# Designing a minibinder against MraZ

The target is MraZ, a bacterial transcriptional regulator, here from Phycisphaerales. Its site combines strand and loop residues, including a tryptophan and a neighbouring proline, with hydrophobic helix surfaces and several charged side chains.

Target sequence: MLFTGSSEHTIDDKKRLSIASKHRSLLPQSVSAWYCVPWPTGVLRLYPEPTFMELANKWDDSLTPTDDQAQLMSTLFGFAERVEMDSGGRVRLPQKHLDLVGTGSAVVVLGAKNRLEVRSSEGWQDEEQKRFAELSKLVAGTTPSSGS

Starting binder, 81 residues: NEREAFARALLFMMELELKELGFDGEDFREELRERAYERMEEIEEEMEEEDPNPSEDEFQERMFREMNRWFEEFEEELRNQ

Computed backbone of the complex, before any changes:
Amino acid sequence: MLFTGSSEHTIDDKKRLSIASKHRSLLPQSVSAWYCVPWPTGVLRLYPEPTFMELANKWDDSLTPTDDQAQLMSTLFGFAERVEMDSGGRVRLPQKHLDLVGTGSAVVVLGAKNRLEVRSSEGWQDEEQKRFAELSKLVAGTTPSSGS
Amino acid sequence: NEREAFARALLFMMELELKELGFDGEDFREELRERAYERMEEIEEEMEEEDPNPSEDEFQERMFREMNRWFEEFEEELRNQ
């Protein structure tokens, strides 16, 4: 699954977020749930359920188990909440997660490769320009373009 | 303990984010770790002055929000160097 593009949405008073059809259509038919993870960059990460399970296994395998590492993994997975999509393609976001990230109701849902990210729509255009500028600096070779 | 585990989880997520933003050298991670722990200690001291016995939810919510703001400033500083 490769999530790209963005869409603007409003989180309603029942804390529901519509998942755009362009993003829903990338899910296998058997997948109807996401894992919602608040991230310390002020976004909510929405991983498709099978994607989150794969990541959880990779994170566990990539660390040598210790008491500290076991506590770290327990804390990270304790933040994650399984959210099921309803028949209208909406998910109810946990109130605790909304409180932690403080997005407000006007949000942008971004495709971020293996996941969606939900963030405040406020200031997103300026942040997007910053990210594009940094990406351009990191690409050292020829950039394909129709009108340089 | 639970507070130390929470702080390490926040740091781990910030390290992952720093790498995704293109700041993936060990020098960036070391600077993040040092400055983030310093900031977390300051926040913890502030919370103890305000309420010497906060719930774990209150501790986690405050720490998460403060470090989100701090990380945004940290990232901006890196981009301006």

All structures and effects on binding here come from computation, so they are informed guesses rather than measurements. The binder meets MraZ through helix 1 (around positions 5–20) and helix 3 (around 57–79). Each mutant is built on the best design so far, the incumbent. Mutations are always in the binder, and MraZ residues are marked as the target's.

## Arg8→Tyr, Gln60→Phe, Phe64→Val

Arg8 forms a salt bridge with target Asp68, Gln60 grazes the site, and Phe64 rests against target Pro38, Trp39, Pro40, Leu100 and Val101. True or false: mutant and incumbent are predicted to bind about equally?

False; the mutant is predicted to bind worse, with no reliable pose. Losing a charge pair and a well-surrounded ring could each contribute.

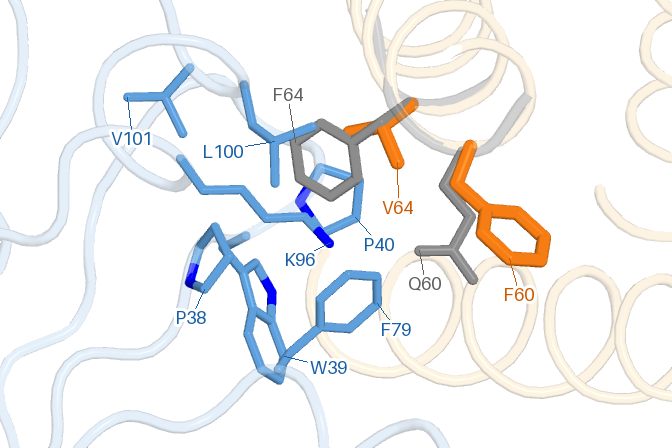
Phe64→Val and Gln60→Phe, overlaid on the earlier pose near target Trp39, Phe79 and Leu100, with old side chains gray, new ones orange and target residues blue. Each close-up shows one of several predicted models, with close polar atoms joined by dashes; a bond that most other predictions lack is treated as absent in the text.

## Phe12→Tyr, Glu20→Gln, Arg79→Gly

Phe12 touches target Leu72 and Leu76. Glu20 pairs with target Arg45 and Arg115, and Arg79 with target Glu134. Is this bad news for predicted binding?

Yes, modelled binding suffers, and the pose becomes uncertain. Possible costs are the lost charges, a hydroxyl among leucines and a helix-loosening glycine.

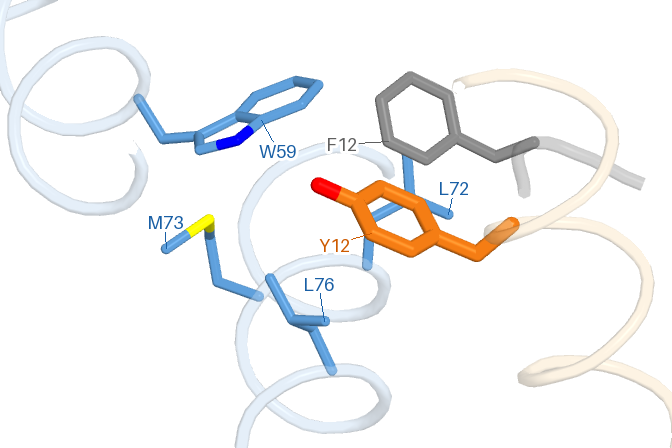
Phe12→Tyr beside target Trp59, Leu72 and Leu76.

## Glu17→Asp, Phe71→Leu

Glu17 hydrogen-bonds to target Trp39 and pairs with target Arg45. It and Phe71 both touch target Thr41. Does the mutant show enhanced predicted affinity?

No, it is diminished, with no dependable placement. Aspartate keeps the charge but may be too short to reach both partners.

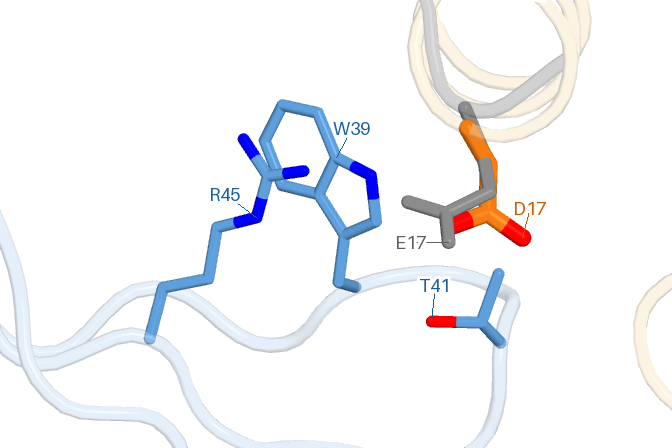
Glu17→Asp, overlaid on the earlier pose near target Trp39, Thr41 and Arg45.

## Met14→Val, Glu17→Tyr

Met14 lies against target Pro40, while Glu17 links target Trp39 and Arg45. Is this mutant predicted to improve on the incumbent?

No, it is a step backward, and its docking is unresolved. Tyrosine cannot replace the salt bridge, and valine suits helices less well than methionine.

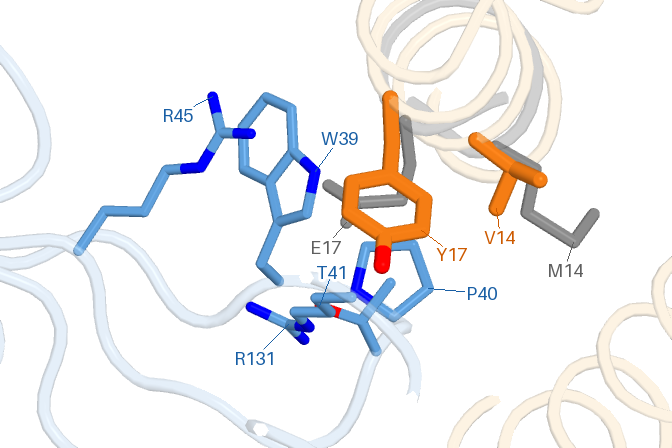
Glu17→Tyr and Met14→Val, overlaid on the earlier pose near target Trp39, Pro40 and Arg45.

## Leu10→Val, Gln60→Leu

Leu10 only brushes target Pro40, and Gln60 target Phe79, Lys96 and Leu100. In what direction, if any, does predicted binding move?

Downward, with no trustworthy pose. Such faint contacts do not explain the loss.

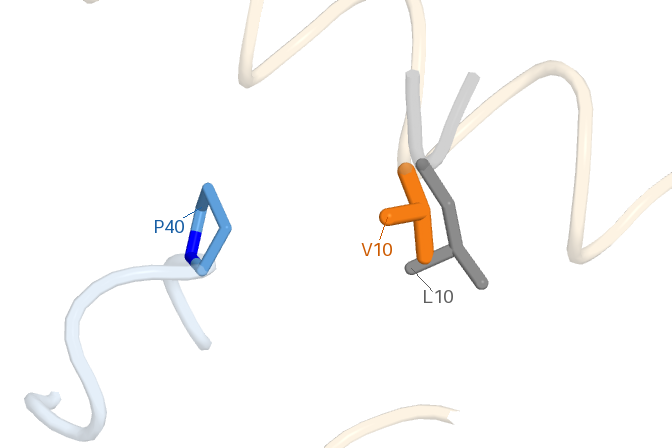
Leu10→Val beside target Pro40.

## Phe12→Ile, Glu17→Thr, Glu20→Tyr

Phe12 meets target Leu72 and Leu76, and both glutamates pair with target Arg45. Is the mutant a stronger predicted binder?

No, weaker, and it cannot be placed with confidence. Stripping both acids from the arginine's surroundings is a likely cost, though the lost ring may also matter.

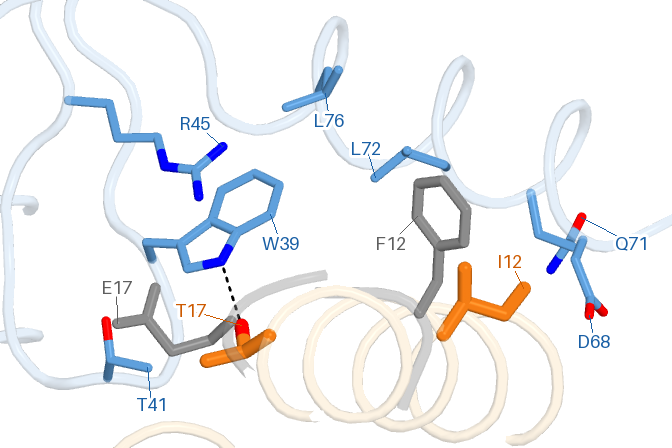
Phe12→Ile and Glu17→Thr near target Trp39, Arg45, Leu72 and Leu76.

## Phe6→Ile, Ala9→Arg, Met13→Phe

Phe6 touches target Phe79, Ala9 target Thr75 and Leu76, and Met13 target Trp39, Pro40 and Leu76. True or false: predicted binding stays about equal?

False; the mutant is expected to bind worse and lacks a credible pose. A long, charged arginine may not fit where alanine sits close against the target.

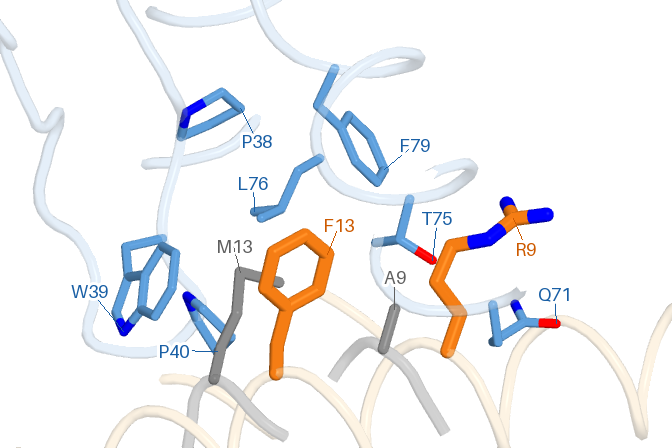
Met13→Phe and Ala9→Arg near target Trp39, Thr75, Leu76 and Phe79.

## Met13→Tyr, Gln60→Lys, Phe64→Ile

Met13 and Phe64 both contact target Trp39 and Pro40, while Gln60 skims target Lys96. Do these mutations hurt predicted binding?

Yes, it suffers, and no firm pose emerges. Isoleucine may underfill the ring's space, and the new lysine may repel the target's.

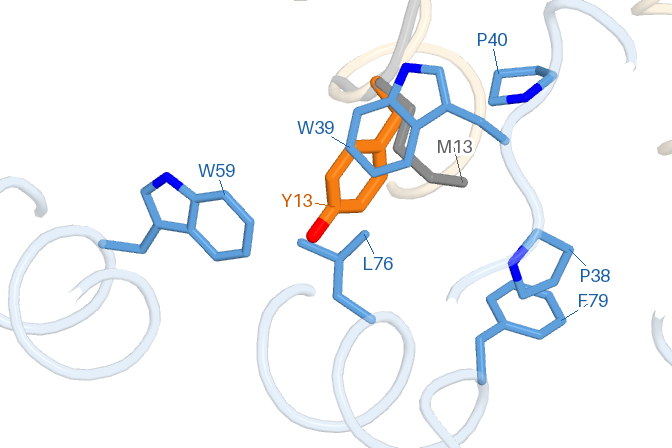
Met13→Tyr, overlaid on the earlier pose near target Trp39, Leu76 and Phe79.

## Ala5→Ser, Asn68→Arg, Glu72→Met

Ala5 touches target Gln71. Asn68 lies against target Pro40 and Thr41 and hydrogen-bonds to the target's Gly42 backbone. Glu72 has no steady partner. Is predicted affinity enhanced?

Yes, and this mutant becomes the incumbent. Ser5 hydrogen-bonds to target Gln71 and touches target Thr75. Arg68 keeps the packing and bonds to the target's Val101 backbone instead, while Met72 stays unengaged. The new polar contacts may help, but no mutation can be credited alone.

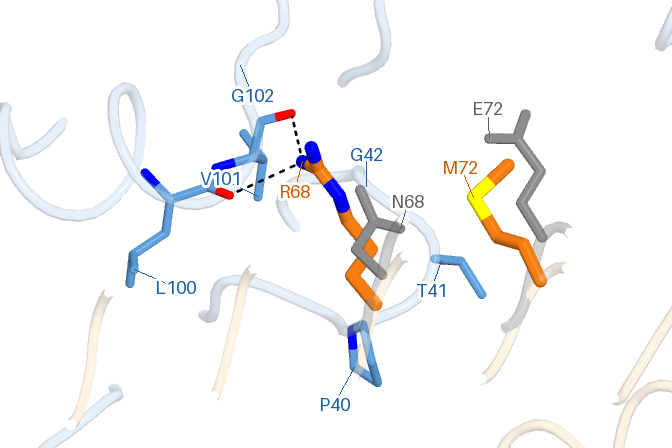
Asn68→Arg and Glu72→Met near target Pro40, Thr41, Gly42 and Val101.

## Met13→Leu, Phe64→Tyr

Met13 now touches target Trp39, Pro40 and Phe79, and Phe64 target Pro38 through Pro40 and Leu100. Is the mutant predicted to be an improvement?

Yes, a large one, and both mutations carry forward. Leu13 adds target Val37 and Leu76 to its neighbours, and Tyr64 hydrogen-bonds to the target backbone at Trp39 and Gly42. Fuller hydrophobic packing, the new bonds or both could be responsible.

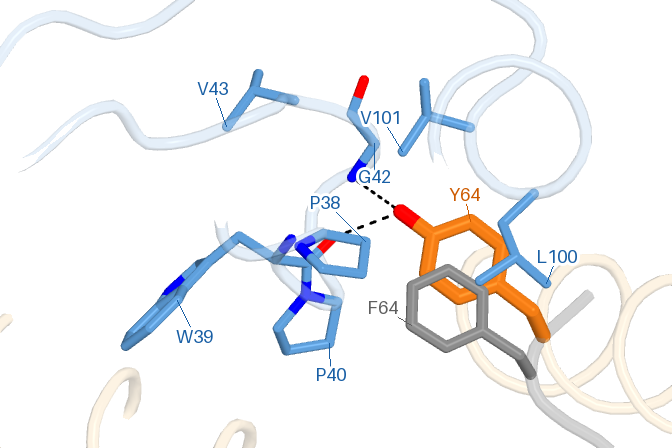
Phe64→Tyr beside target Trp39, Gly42, Leu100 and Val101.

## Glu15→Asp, Lys19→Arg, Glu20→Arg

Glu15 and Lys19 have no lasting contacts, while Glu20 pairs with target Arg45 and Arg115. Which way, if any, does predicted binding move?

Sharply downward, leaving the pose undefined. Reversing the charge at position 20 probably turns attraction into repulsion.

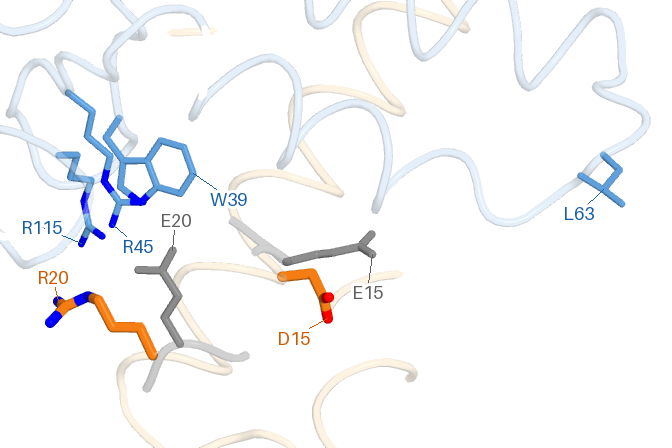
Glu20→Arg and Glu15→Asp near target Arg45, Leu63 and Arg115.

## Phe6→Arg, Glu17→Asp, Phe23→Tyr

Phe6 touches target Phe79 and Leu100, Glu17 still links target Trp39 and Arg45, and Phe23, in a loop, has no steady contact. Is the mutant a stronger predicted binder?

No, far weaker, with no convincing pose. The acid is again shortened, and a charge on a hydrophobic patch may add to the cost.

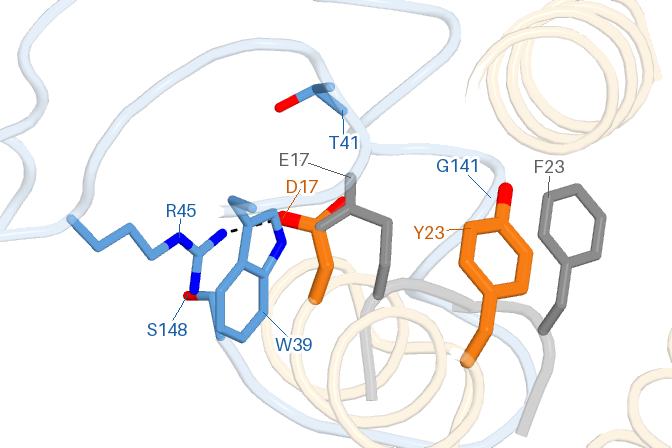
Glu17→Asp and Phe23→Tyr near target Trp39, Thr41 and Arg45.

## Glu61→Ile, Tyr64→Phe, Arg68→Thr

Glu61 sits near the like charge of target Asp99. Tyr64 bonds to the target backbone at Trp39 and Gly42, and Arg68 at Val101. True or false: mutant and incumbent are predicted to bind about equally?

False; the mutant is predicted to bind better and takes over as incumbent. Ile61 lies against target Asp99, Phe64 regains target Pro38, and Thr68 touches target Pro40 and Thr41. Nearby, binder Asp57 and Gln60 engage target Lys96, and binder Arg65 bonds to the target's Asp99 backbone. Relieving the repulsion may let helix 3 settle closer, and the tyrosine's hydroxyl appears dispensable.

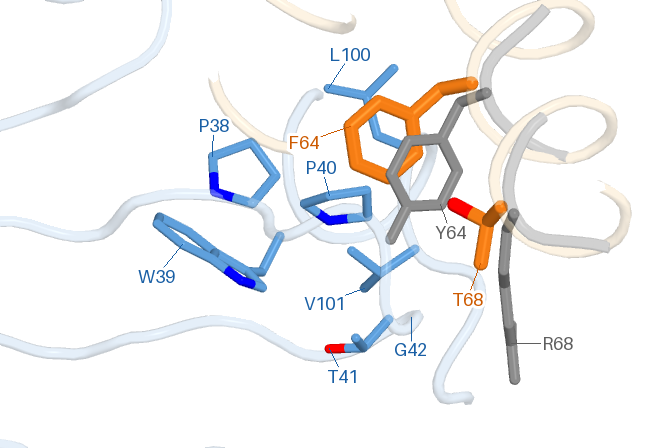
Tyr64→Phe and Arg68→Thr near target Pro38, Pro40, Thr41 and Val101.

## Glu20→His, Phe64→Tyr, Glu75→Tyr

Glu20 pairs with target Arg45 and Arg115, Phe64 contacts target Pro38, Trp39, Leu100 and Val101, and Glu75 grazes target Thr41. Is this bad news for predicted binding?

Yes, it falls. Tyr64 keeps the packing and bonds to the target's Trp39 backbone, but His20 and Tyr75 find no steady partners. Since tyrosine at 64 has featured in a gain, the lost salt bridges are the likelier cause.

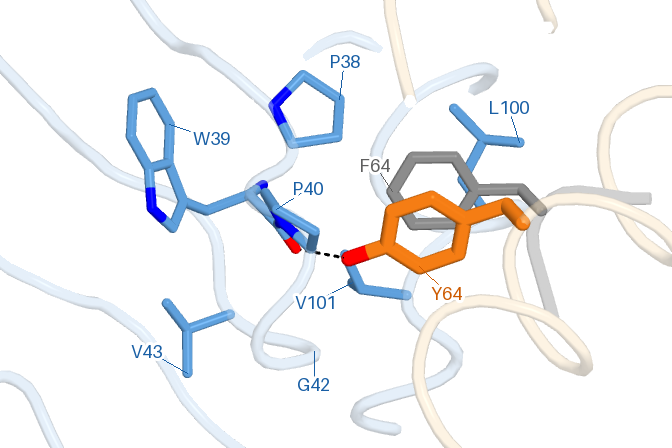
Phe64→Tyr beside target Pro38, Trp39, Leu100 and Val101.

## Ala9→Leu, Glu17→Leu, Phe64→Pro

Ala9 touches target Thr75 and Phe79, and Glu17 and Phe64 both engage target Trp39. Does the mutant show enhanced predicted affinity?

No, it is greatly diminished, with no secure pose. Proline removes the ring and probably distorts helix 3, while Leu17 can offer neither hydrogen bond nor charge.

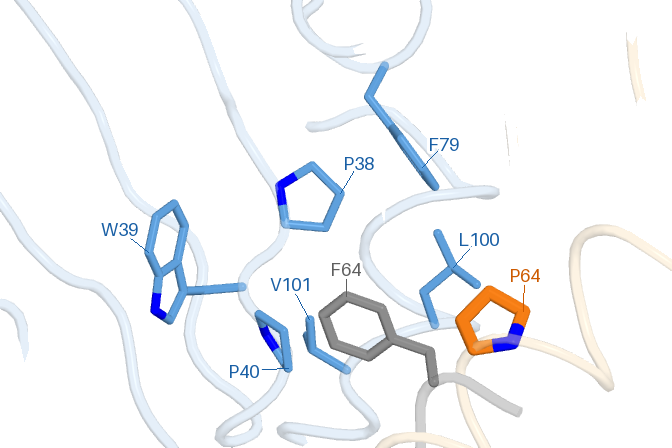
Phe64→Pro beside target Pro38, Trp39, Leu100 and Val101.

## Leu13→Gln, Arg65→Trp, Thr68→Tyr

Leu13 touches target Trp39, Pro40 and Phe79, Arg65 bonds to the target's Asp99 backbone, and Thr68 meets target Pro40 and Thr41. Is an improvement predicted?

No, a long step backward, with the binder's position in doubt. Burying a polar amide at 13 may be costly, and the two new rings may crowd helix 3's contacts.

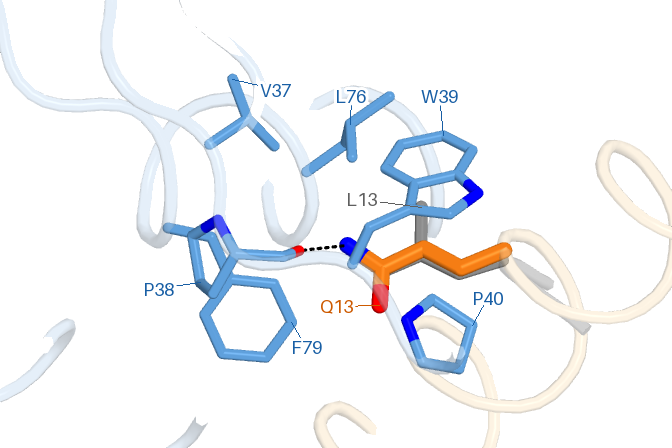
Leu13→Gln beside target Trp39, Pro40, Leu76 and Phe79.

## Ser5→Tyr, Ala9→Val, Leu13→Tyr

Ser5 and Ala9 touch target Thr75, while Ala9 and Leu13 share target Phe79. In what direction, if any, does predicted binding move?

It stays about level, and the incumbent remains. Val9 keeps alanine's contacts. Tyr5 bonds to the target's Ser74 backbone, and Tyr13 keeps leucine's partners, adds target Val37 and bonds to the target's Leu76 backbone. Binder Phe12 loses target Trp59, perhaps offsetting these gains. Tyr13's earlier setback may therefore reflect its companion mutations or the different background.

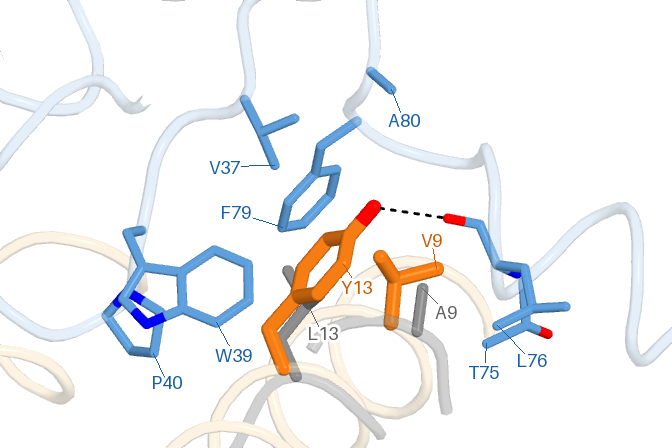
Leu13→Tyr and Ala9→Val near target Val37, Trp39, Thr75 and Phe79.

## Ser5→Leu, Asp57→Glu, Thr68→Val

Ser5 touches target Thr75, Asp57 pairs with target Lys96, and Thr68 meets target Pro40 and Thr41. Is the mutant a stronger predicted binder?

No, roughly equivalent, so the incumbent stays. Leu5 makes only glancing contact, Glu57 trades the salt bridge for a place near target Asp99, and Val68 touches target Pro40 and Gly42. That salt bridge and threonine's hydroxyl both seem optional.

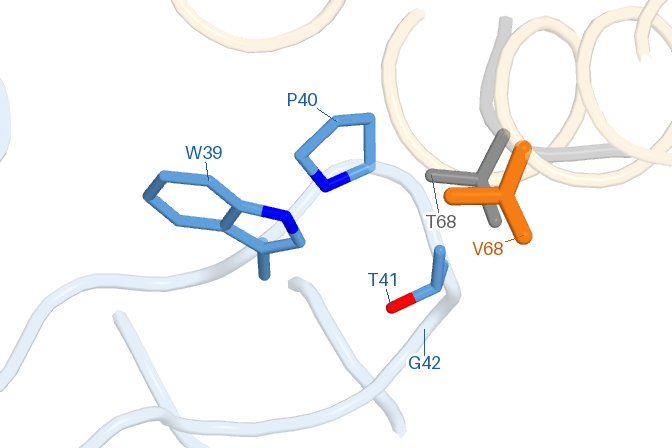
Thr68→Val beside target Pro40, Thr41 and Gly42.

## Leu10→Ile, Lys19→Arg, Phe64→Val

Leu10 brushes target Pro40 and Phe79, Lys19 skims target Ser62, and Phe64 rests on target Pro38, Trp39, Leu100 and Val101. True or false: predicted binding stays about equal?

False; the mutant is predicted to bind far worse, without a reliable pose. The other two mutations are conservative and peripheral, so the missing ring is the main suspect.

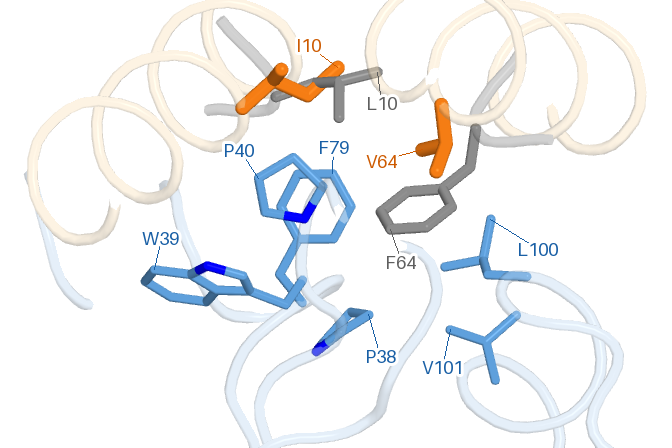
Phe64→Val and Leu10→Ile near target Trp39, Pro40, Phe79 and Leu100.

## What MraZ wants from a binder

The best design carries Ala5→Ser, Met13→Leu, Glu61→Ile, Asn68→Thr and Glu72→Met. It is predicted to bind far better than the start, with a confidently modelled interface.

Final sequence: NERESFARALLFLMELELKELGFDGEDFREELRERAYERMEEIEEEMEEEDPNPSEDEFQIRMFREMTRWFMEFEEELRNQ

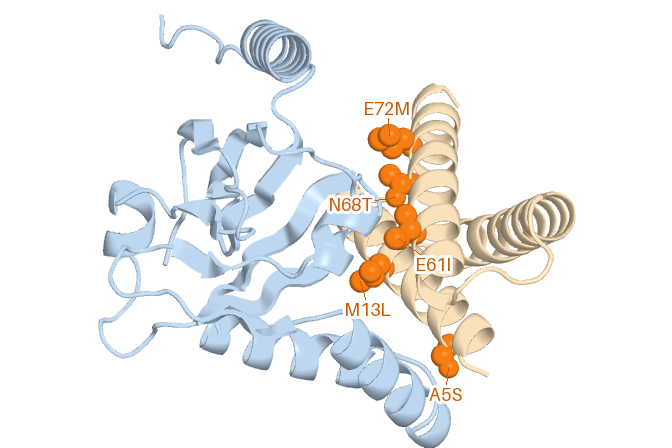
The final complex, with the target pale blue, the binder pale orange and side chains that differ from the start as orange spheres.

Because mutations came in groups, each preference is an inference. On helix 1, the predictions favor a hydrophobic face: Phe6 and a small residue at 9 against target Phe79, Phe12 against target Trp59, Leu63, Leu72 and Leu76, and leucine or possibly tyrosine at 13 against target Trp39 and Pro40. Beside this face they favor Glu17 and Glu20, which serve target Trp39, Arg45 and Arg115. Position 5 is permissive.

On helix 3, they favor an aromatic ring at 64 between target Pro38, Trp39, Leu100 and Val101, an uncharged residue such as isoleucine at 61 beside target Asp99, and a compact threonine or valine at 68 against target Pro40.

They argue against shortening, neutralizing or reversing the two glutamates, putting charged or amide side chains at 6, 9 or 13, and replacing the ring at 64 with valine, isoleucine or proline.